Single edits to a helical minibinder against an archaeal Snf7 family protein

The target was a Snf7 family protein from Candidatus Bathyarchaeota, and the sequence used may be just one domain of it.

Target sequence: MAKIMKNWSGEKEGSFIKKIEEKIHRTPSLQEKISDVIWKLKLQHEQLEHAILKMQRHDKELFEKCVEAQVAEDTAKATIYANECAEIRKMAKIILLSQLAIEKVMLRLETIQEFGNVFTELAPVSGVVKALKGKLAGVLPQVSYELDSIGELLNGMMVESGRVTNIDLPVETEGEESKKILGEASLIAEQKLKEKFPEMSSPEKTVQSIHEKTY

Starting binder, 69 residues: SKKERRRRYLEAWLANYQRQYQIRKNRYQAVAAAGGGDDAEVELESLDDQMEALGKIIQIIQKALAKLD

Modelled complex:
């Protein structure tokens, strides 16, 4: 029974219709929306994986040119290539962070389908998606655009759930839970960056890198 | 001397990249020995690409050392 819950959107209350919507709402339409978001996030996860591979190829080419310039004692060229590698690696860290954060929020969404309070559990997910949209805007604009669309879906689902439960909870754009997810992803992203991108070392940089190592 | 200082710098550089290469070679062997599905195959491809890049870097430095006489 394809009921019109999707057409009536959460703004309408129709309190005498509420009983009927609750019976129809017990059908899996909201669960289907969560599944759709999970699927859309998986697509973006794949795009981020492809982008990491492209960044690795570009870094590899620039890295080789940097070393060739250094052994030729052309410090001006070596500096240019080193700076280009550094820019690639900054973008790669943002992409790795985003990939890891998406994995975490997909897991939360899968858990919500079984046990969670949909409204309160969606807020951290929405906050992470919004933050990643911002971080990726200058790195992968198409992924940022898709995350913006996903964020709008999540916000609509939160409004719908809050209206039905009559709970007025604000959408947290920088909630503590969202920041925790992003912080954990950032730490893991730093580790993965070092694994995926060989350290770019001259004898001089190697000495500096040793005493600056935080891990 | 300037030439000897250059040689020491290149040798330190070479040792660093040889260590990075060996780390990846060890991980490649561990992942290959464990077996696995598509995730293992993807990691083995990535490690192989990284070892190829490091191998080229090592060769560039080795050639520079050979010329330094």
């Amino acid at each position: 029974m394809a009921k019109i819950m999707k057409n009536w959107s959460g703004e309408k209350e129709g309190s005498f219709i509420k009983k009927i919507e609750e019976k129809i709402h017990r059908t899996p339409s909201l669960q289907e929306k969560i599944s759709d978001v999970i699927w859309k996030l998986k697509l973006q996860h794949e795009q981020l994986e492809h982008a990491i591979l492209k960044m690795q190829r570009h870094d590899k080419e620039l890295f080789e040119k940097c070393v060739e310039a250094q052994v030729a004692e052309d410090t001006a060229k070596a500096t240019i290539y080193a700076n280009e590698c550094a820019e690639i690696r900054k973008m790669a860290k943002i992409i790795l962070l985003s990939q890891l954060a998406i994995e975490k929020v997909m897991l939360r969404l899968e858990t919500i389908q079984e046990f969670g309070n949909v409204f309160t559990e969606l807020a951290p997910v929405s906050g992470v998606v919004k933050a990643l949209k911002g971080k990726l805007a200058g790195v992968l604009p198409q992924v940022s655009y898709e995350l913006d669309s996903i964020g709008e879906l999540l916000n609509g689902m939160m409004v719908e759930s809050g209206r039905v439960t009559n709970i007025d909870l604000p959408v947290e754009t920088e909630g503590e839970e969202s920041k925790k997810i992003l912080g954990e992803a950032s730490l893991i992203a730093e580790q993965k960056l070092k694994e995926k991108f060989p350290e770019m070392s001259s004898p001089e940089k190697t000495v500096q890198s040793i005493h600056e190592k935080t891990y | 001397s300037k030439k000897e200082r250059r040689r020491r710098y290149l040798e330190a550089w070479l040792a660093n990249y040889q260590r990075q290469y060996q780390i990846r070679k060890n991980r490649y062997q561990a992942v290959a020995a464990a077996g696995g599905g598509d995730d293992a195959e993807v990691e083995l491809e990535s490690l192989d690409d990284q070892m190829e890049a490091l191998g080229k870097i090592i060769q560039i430095i080795q050639k520079a050392l050979a010329k330094l006489d």

The site combined a helical stretch of the target, roughly E49 to V71, with nearby E73 and a separate segment around the F197 to S202 loop. Hydrophobic F63, V67 and V71 lay among charged side chains, and the binder met this surface with two helices. All structures and outcomes here were computed rather than measured, so real binding may differ.

1. The first round tested I57A in binder helix 2, where isoleucine rested against target F63 and V67. The variant ranked far higher and became the best design so far. Alanine kept only the V67 contact, while binder W13 reached target V71, binder Y17 reached target V67, and binder S46 hydrogen-bonded to target Q56. A smaller side chain probably let both helices settle more snugly.

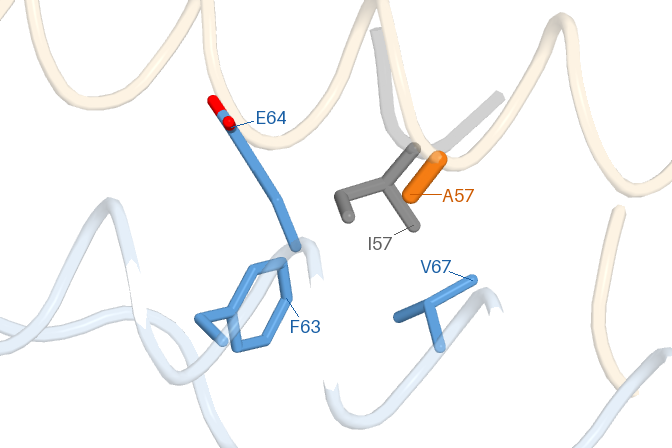
I57A beside target F63, E64 and V67, with the old side chain gray, the new one orange and target residues blue. The close-ups each come from a single predicted structure, whose polar contacts are dashed; the text counts only contacts that most of the models share.

2. V42D put a charge on helix 2 in place of a valine that grazed target E49 and L53. The ranking hardly moved, and valine stayed. Aspartate found no stable partner. Elsewhere, binder Y9 gained contacts with target Q70 and E73 while binder W13 lost target V67 and V71, shifts that may have offset each other.

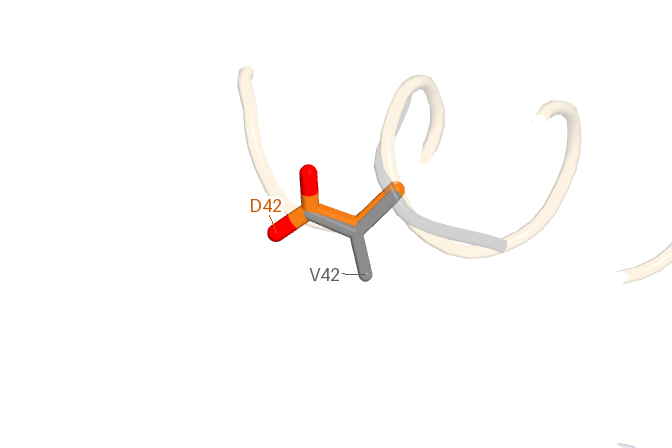
V42D, with the old binder laid onto the new pose and no target residue near enough to draw.

3. K56R replaced a helix 2 lysine that formed a salt bridge with target E64. Predicted binding was about the same, so the edit was dropped. Arginine still leaned on E64 but paired its charge with target E68, apparently an even trade between neighbouring acids.

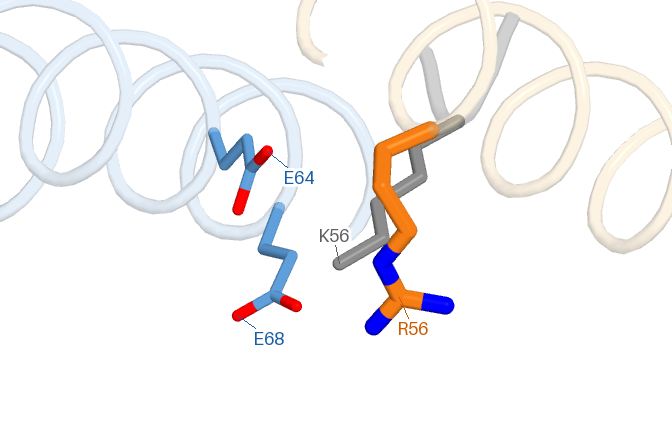
K56R with target E64 and E68.

4. R6L changed a helix 1 arginine that hydrogen-bonded to the backbone of target V71 and formed a salt bridge with target E73. This variant came out far behind in the prediction and was discarded. It could not be placed reliably on the target. Leucine can make neither polar interaction, which suggests that the arginine anchored this end of the binder.

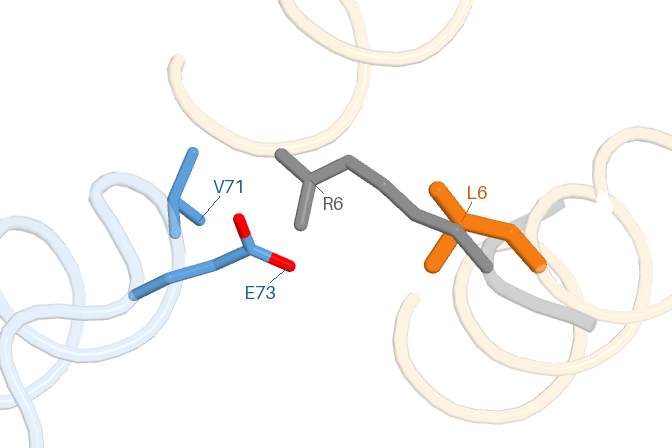
R6L laid onto the earlier design's pose, with target V71 and E73.

5. I61V shortened a helix 2 residue that only brushed target V71. The modelled interaction got stronger, making I57A/I61V the best design so far. Valine touched V71 just as lightly, and binder W13 lost its contact with target V67. These contacts do not explain the gain.

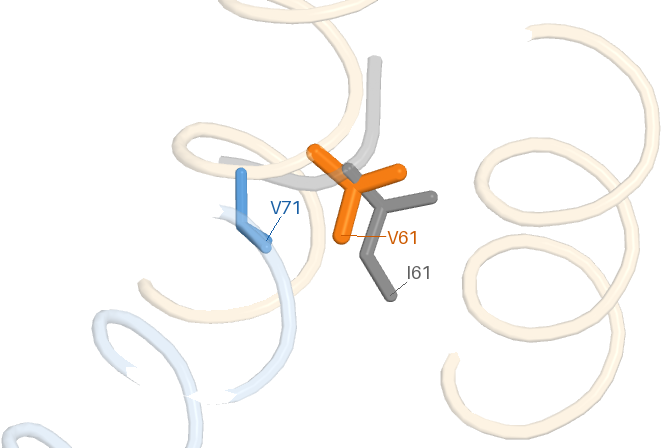
I61V next to target V71.

6. A57L enlarged the helix 2 alanine that sat against target V67. It ranked far lower, and alanine was retained. Leucine touched target F63, E64 and V67, but binder R19, Q50 and E52 lost contacts with target E199, K196 and K60, respectively. Since isoleucine had also fared poorly here, bulk probably disturbed the fit of the wider interface, despite adding local contacts.

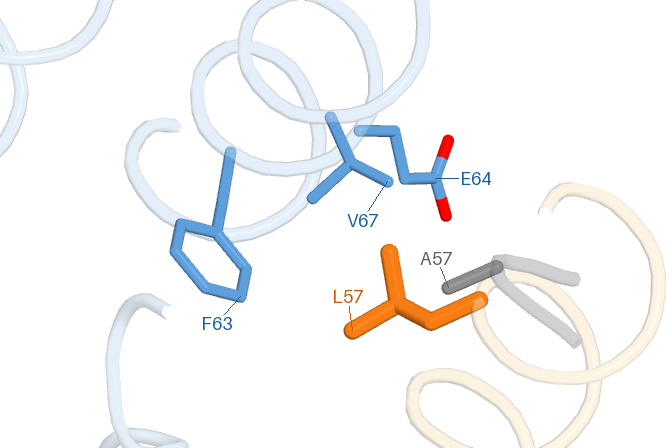
A57L with target F63, E64 and V67.

7. Y17F removed the hydroxyl from a helix 1 ring lying against target F63 and V67. The two versions finished level in silico, and tyrosine stayed. Phenylalanine kept both partners, so the ring seemed to matter more than its hydroxyl.

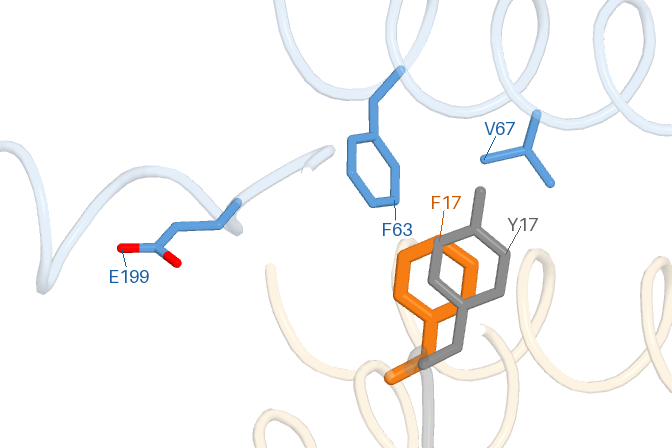
Y17F with target F63, V67 and E199.

8. A53W placed tryptophan on helix 2 where alanine met target K60. The variant was predicted to bind worse and was set aside. The ring kept K60 and reached target F197 and P198, but binder E52 no longer lay against K60, and binder L54 lost target F63. The large side chain likely made room for itself at its neighbours' expense.

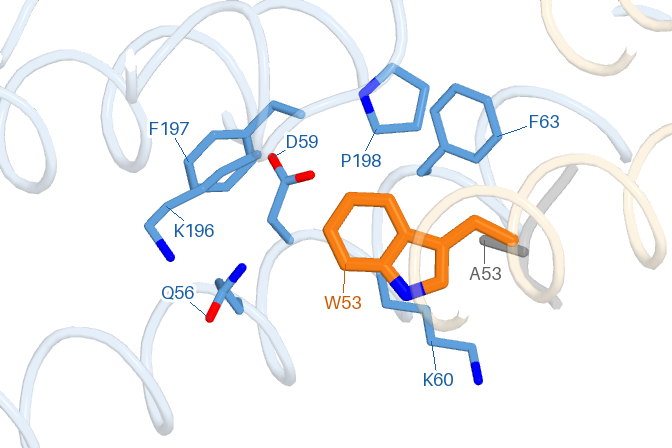
A53W among target Q56, D59, K60, F63, K196, F197 and P198.

9. E52D shortened the helix 2 glutamate that formed a salt bridge with target K60. The ranking was essentially unchanged, so glutamate remained. Aspartate preserved the bridge, though it also sat near the like charge of target E64. Either acid appeared able to serve the lysine.

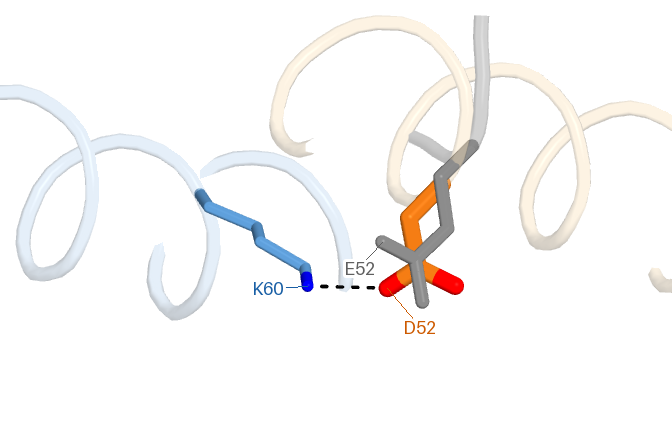
E52D beside target K60.

10. D49I exchanged a helix 2 aspartate, in only glancing contact with target K60, for isoleucine. It outperformed the best design so far by a wide margin in silico, and D49I/I57A/I61V was carried forward. Isoleucine nestled against target Q56, R57 and K60, while binder E45 gained contact with target L53 and a salt bridge to target R57. Long polar side chains have hydrocarbon stems, and covering these probably outweighed the salt bridges lost by binder E52 and K56.

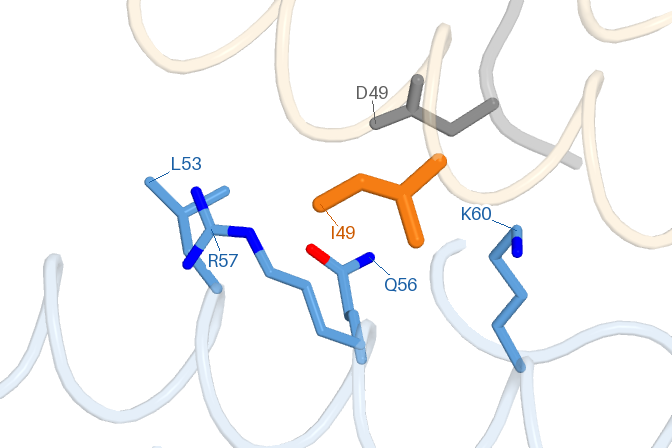
D49I with target L53, Q56, R57 and K60.

11. V61A trimmed the helix 2 valine that lightly touched target V67 and V71. The modelled interaction held steady, and valine was kept. Alanine made no lasting target contact, suggesting that direct contact from this position contributed little.

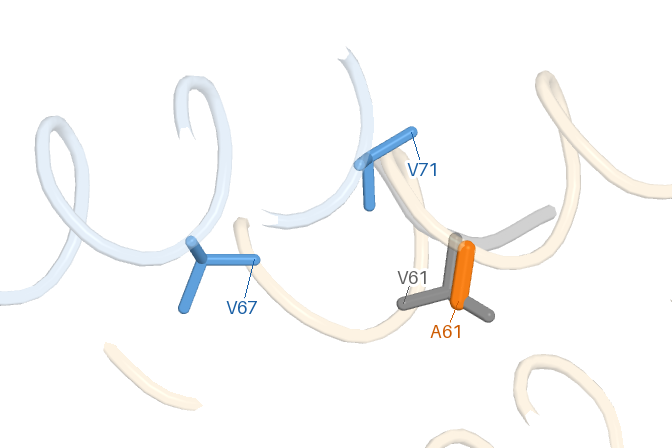
V61A with target V67 and V71.

12. A64Y added a ring near the end of helix 2, where alanine skimmed target V71. It came out neither ahead nor behind and was not adopted. Tyrosine lay against target V71 and A72, and binder L10 also reached V71. However, binder W13 and Y17 lost hydrogen bonds to target T206 and S201, respectively, which may have cancelled any benefit.

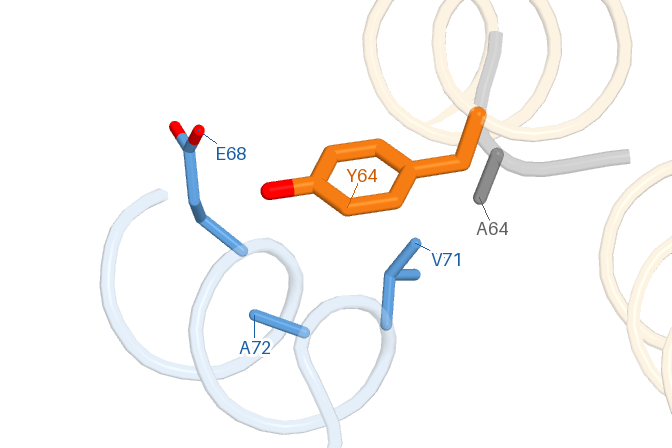
A64Y with target E68, V71 and A72.

13. A12Y enlarged a helix 1 alanine just within reach of target T206 and I210. Predicted binding barely changed, so alanine stayed. Tyrosine contacted target T206 and S209 and hydrogen-bonded to the latter. At what was probably an exposed edge, that bond may have been worth little more than one to water.

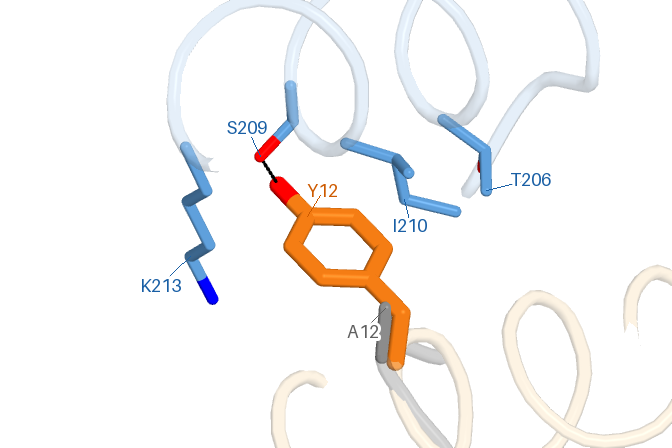
A12Y with target T206, S209, I210 and K213.

14. I60L reshaped a helix 2 side chain seated against target V67, E68 and V71. The variant ranked alongside the best design so far without replacing it. Leucine kept V67 and E68, while binder A64 picked up the V71 contact, plausibly leaving the patch similarly covered.

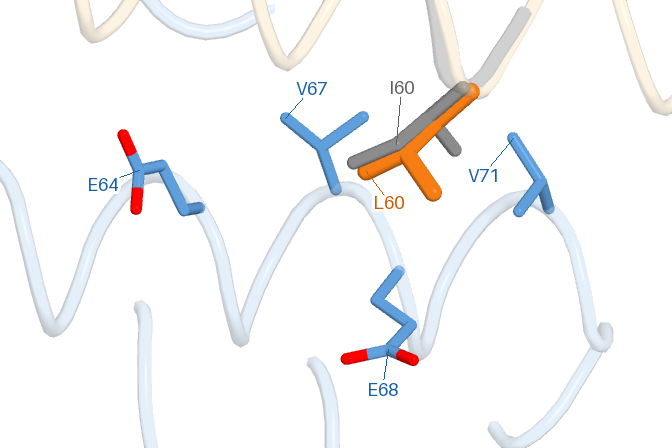
I60L with target E64, V67, E68 and V71.

15. E45T replaced the helix 2 glutamate that touched target L53 and formed a salt bridge with target R57. The prediction was about even, and glutamate was retained. Threonine kept the L53 contact without the bridge, implying that the charge pair added little.

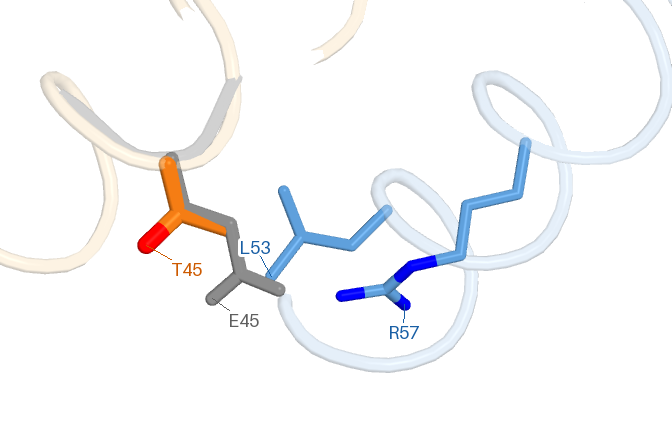
E45T with target L53 and R57.

16. R6V put valine in place of the helix 1 arginine that engaged target E73 and the backbone of target V71. It underperformed badly in silico, and arginine stayed. As with leucine, no dependable binding pose emerged. Both results pointed to a need for arginine's reach, charge or hydrogen bonding, without separating those properties.

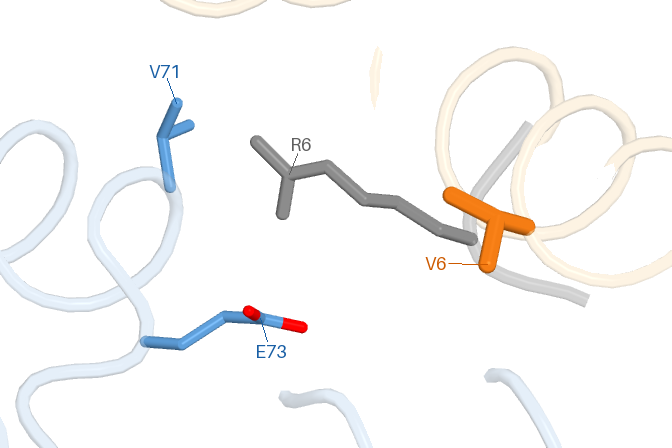
R6V laid onto the earlier design's pose, with target V71 and E73.

17. E45V revisited the helix 2 glutamate that contacted target L53 and R57. The ranking stayed about where it was, and the edit was not kept. Valine, like threonine, held only the L53 contact, so this position seemed indifferent to charge and polarity among the residues tried.

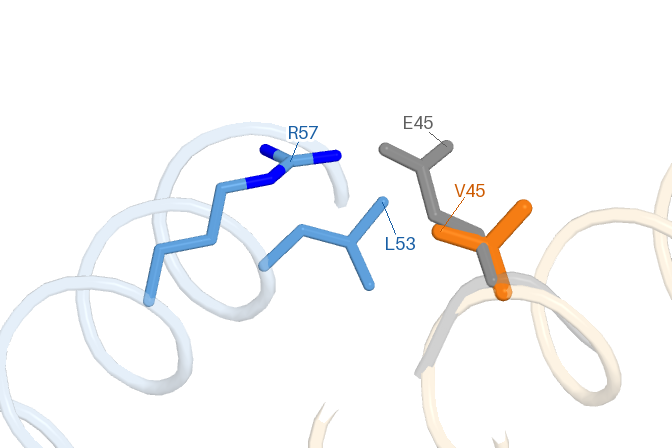
E45V with target L53 and R57.

18. A53G removed the helix 2 methyl group that rested on target K60 and F63. The variant was predicted to bind about equally well, and alanine remained. Glycine only grazed target K60, F63 and E64, while binder L54 gained contact with F63, perhaps compensating. Taken with round 8, this suggested that position 53 tolerated losing volume better than gaining a large ring.

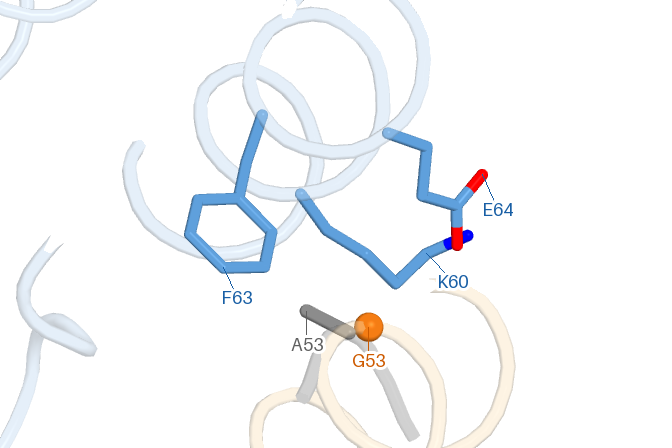
A53G with target K60, F63 and E64.

The best design overall was D49I/I57A/I61V, from round 10. It ranked far higher than the start, and its interface was predicted with confidence.

Final sequence: SKKERRRRYLEAWLANYQRQYQIRKNRYQAVAAAGGGDDAEVELESLDIQMEALGKAIQIVQKALAKLD

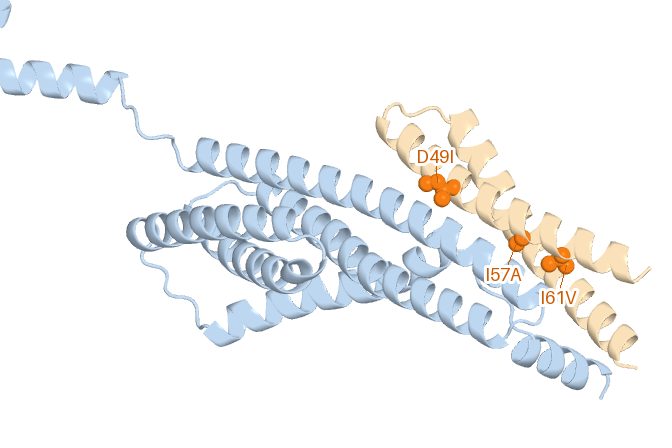
The whole final complex, with the target pale blue, the binder pale orange and the side chains changed by D49I/I57A/I61V as orange spheres.

For a binder to this target, the predictions favored three features most strongly: arginine at binder position 6 to engage target E73 and the V71 backbone, a small alanine at 57 opposite target V67, and hydrophobic isoleucine at 49 against the stems of target Q56, R57 and K60. They also preferred alanine or glycine to tryptophan at binder position 53, and valine to isoleucine at 61, where alanine did about as well as valine.

Around these, the predictions accepted tyrosine or phenylalanine at binder position 17, isoleucine or leucine at 60, either acid at 52, and lysine or arginine at 56. Binder W13 spanned both parts of the site, and binder N16, Q20, R24 and Q50 hydrogen-bonded along target E195 to S201, though none of these was edited to test its importance. The substitutions tried at binder positions 12, 42, 45 and 64 made little difference. The choices to avoid, by these predictions, were an aliphatic residue at 6, aspartate at 49, and bulk at 53 or 57, even when the larger side chain itself touched more of the target.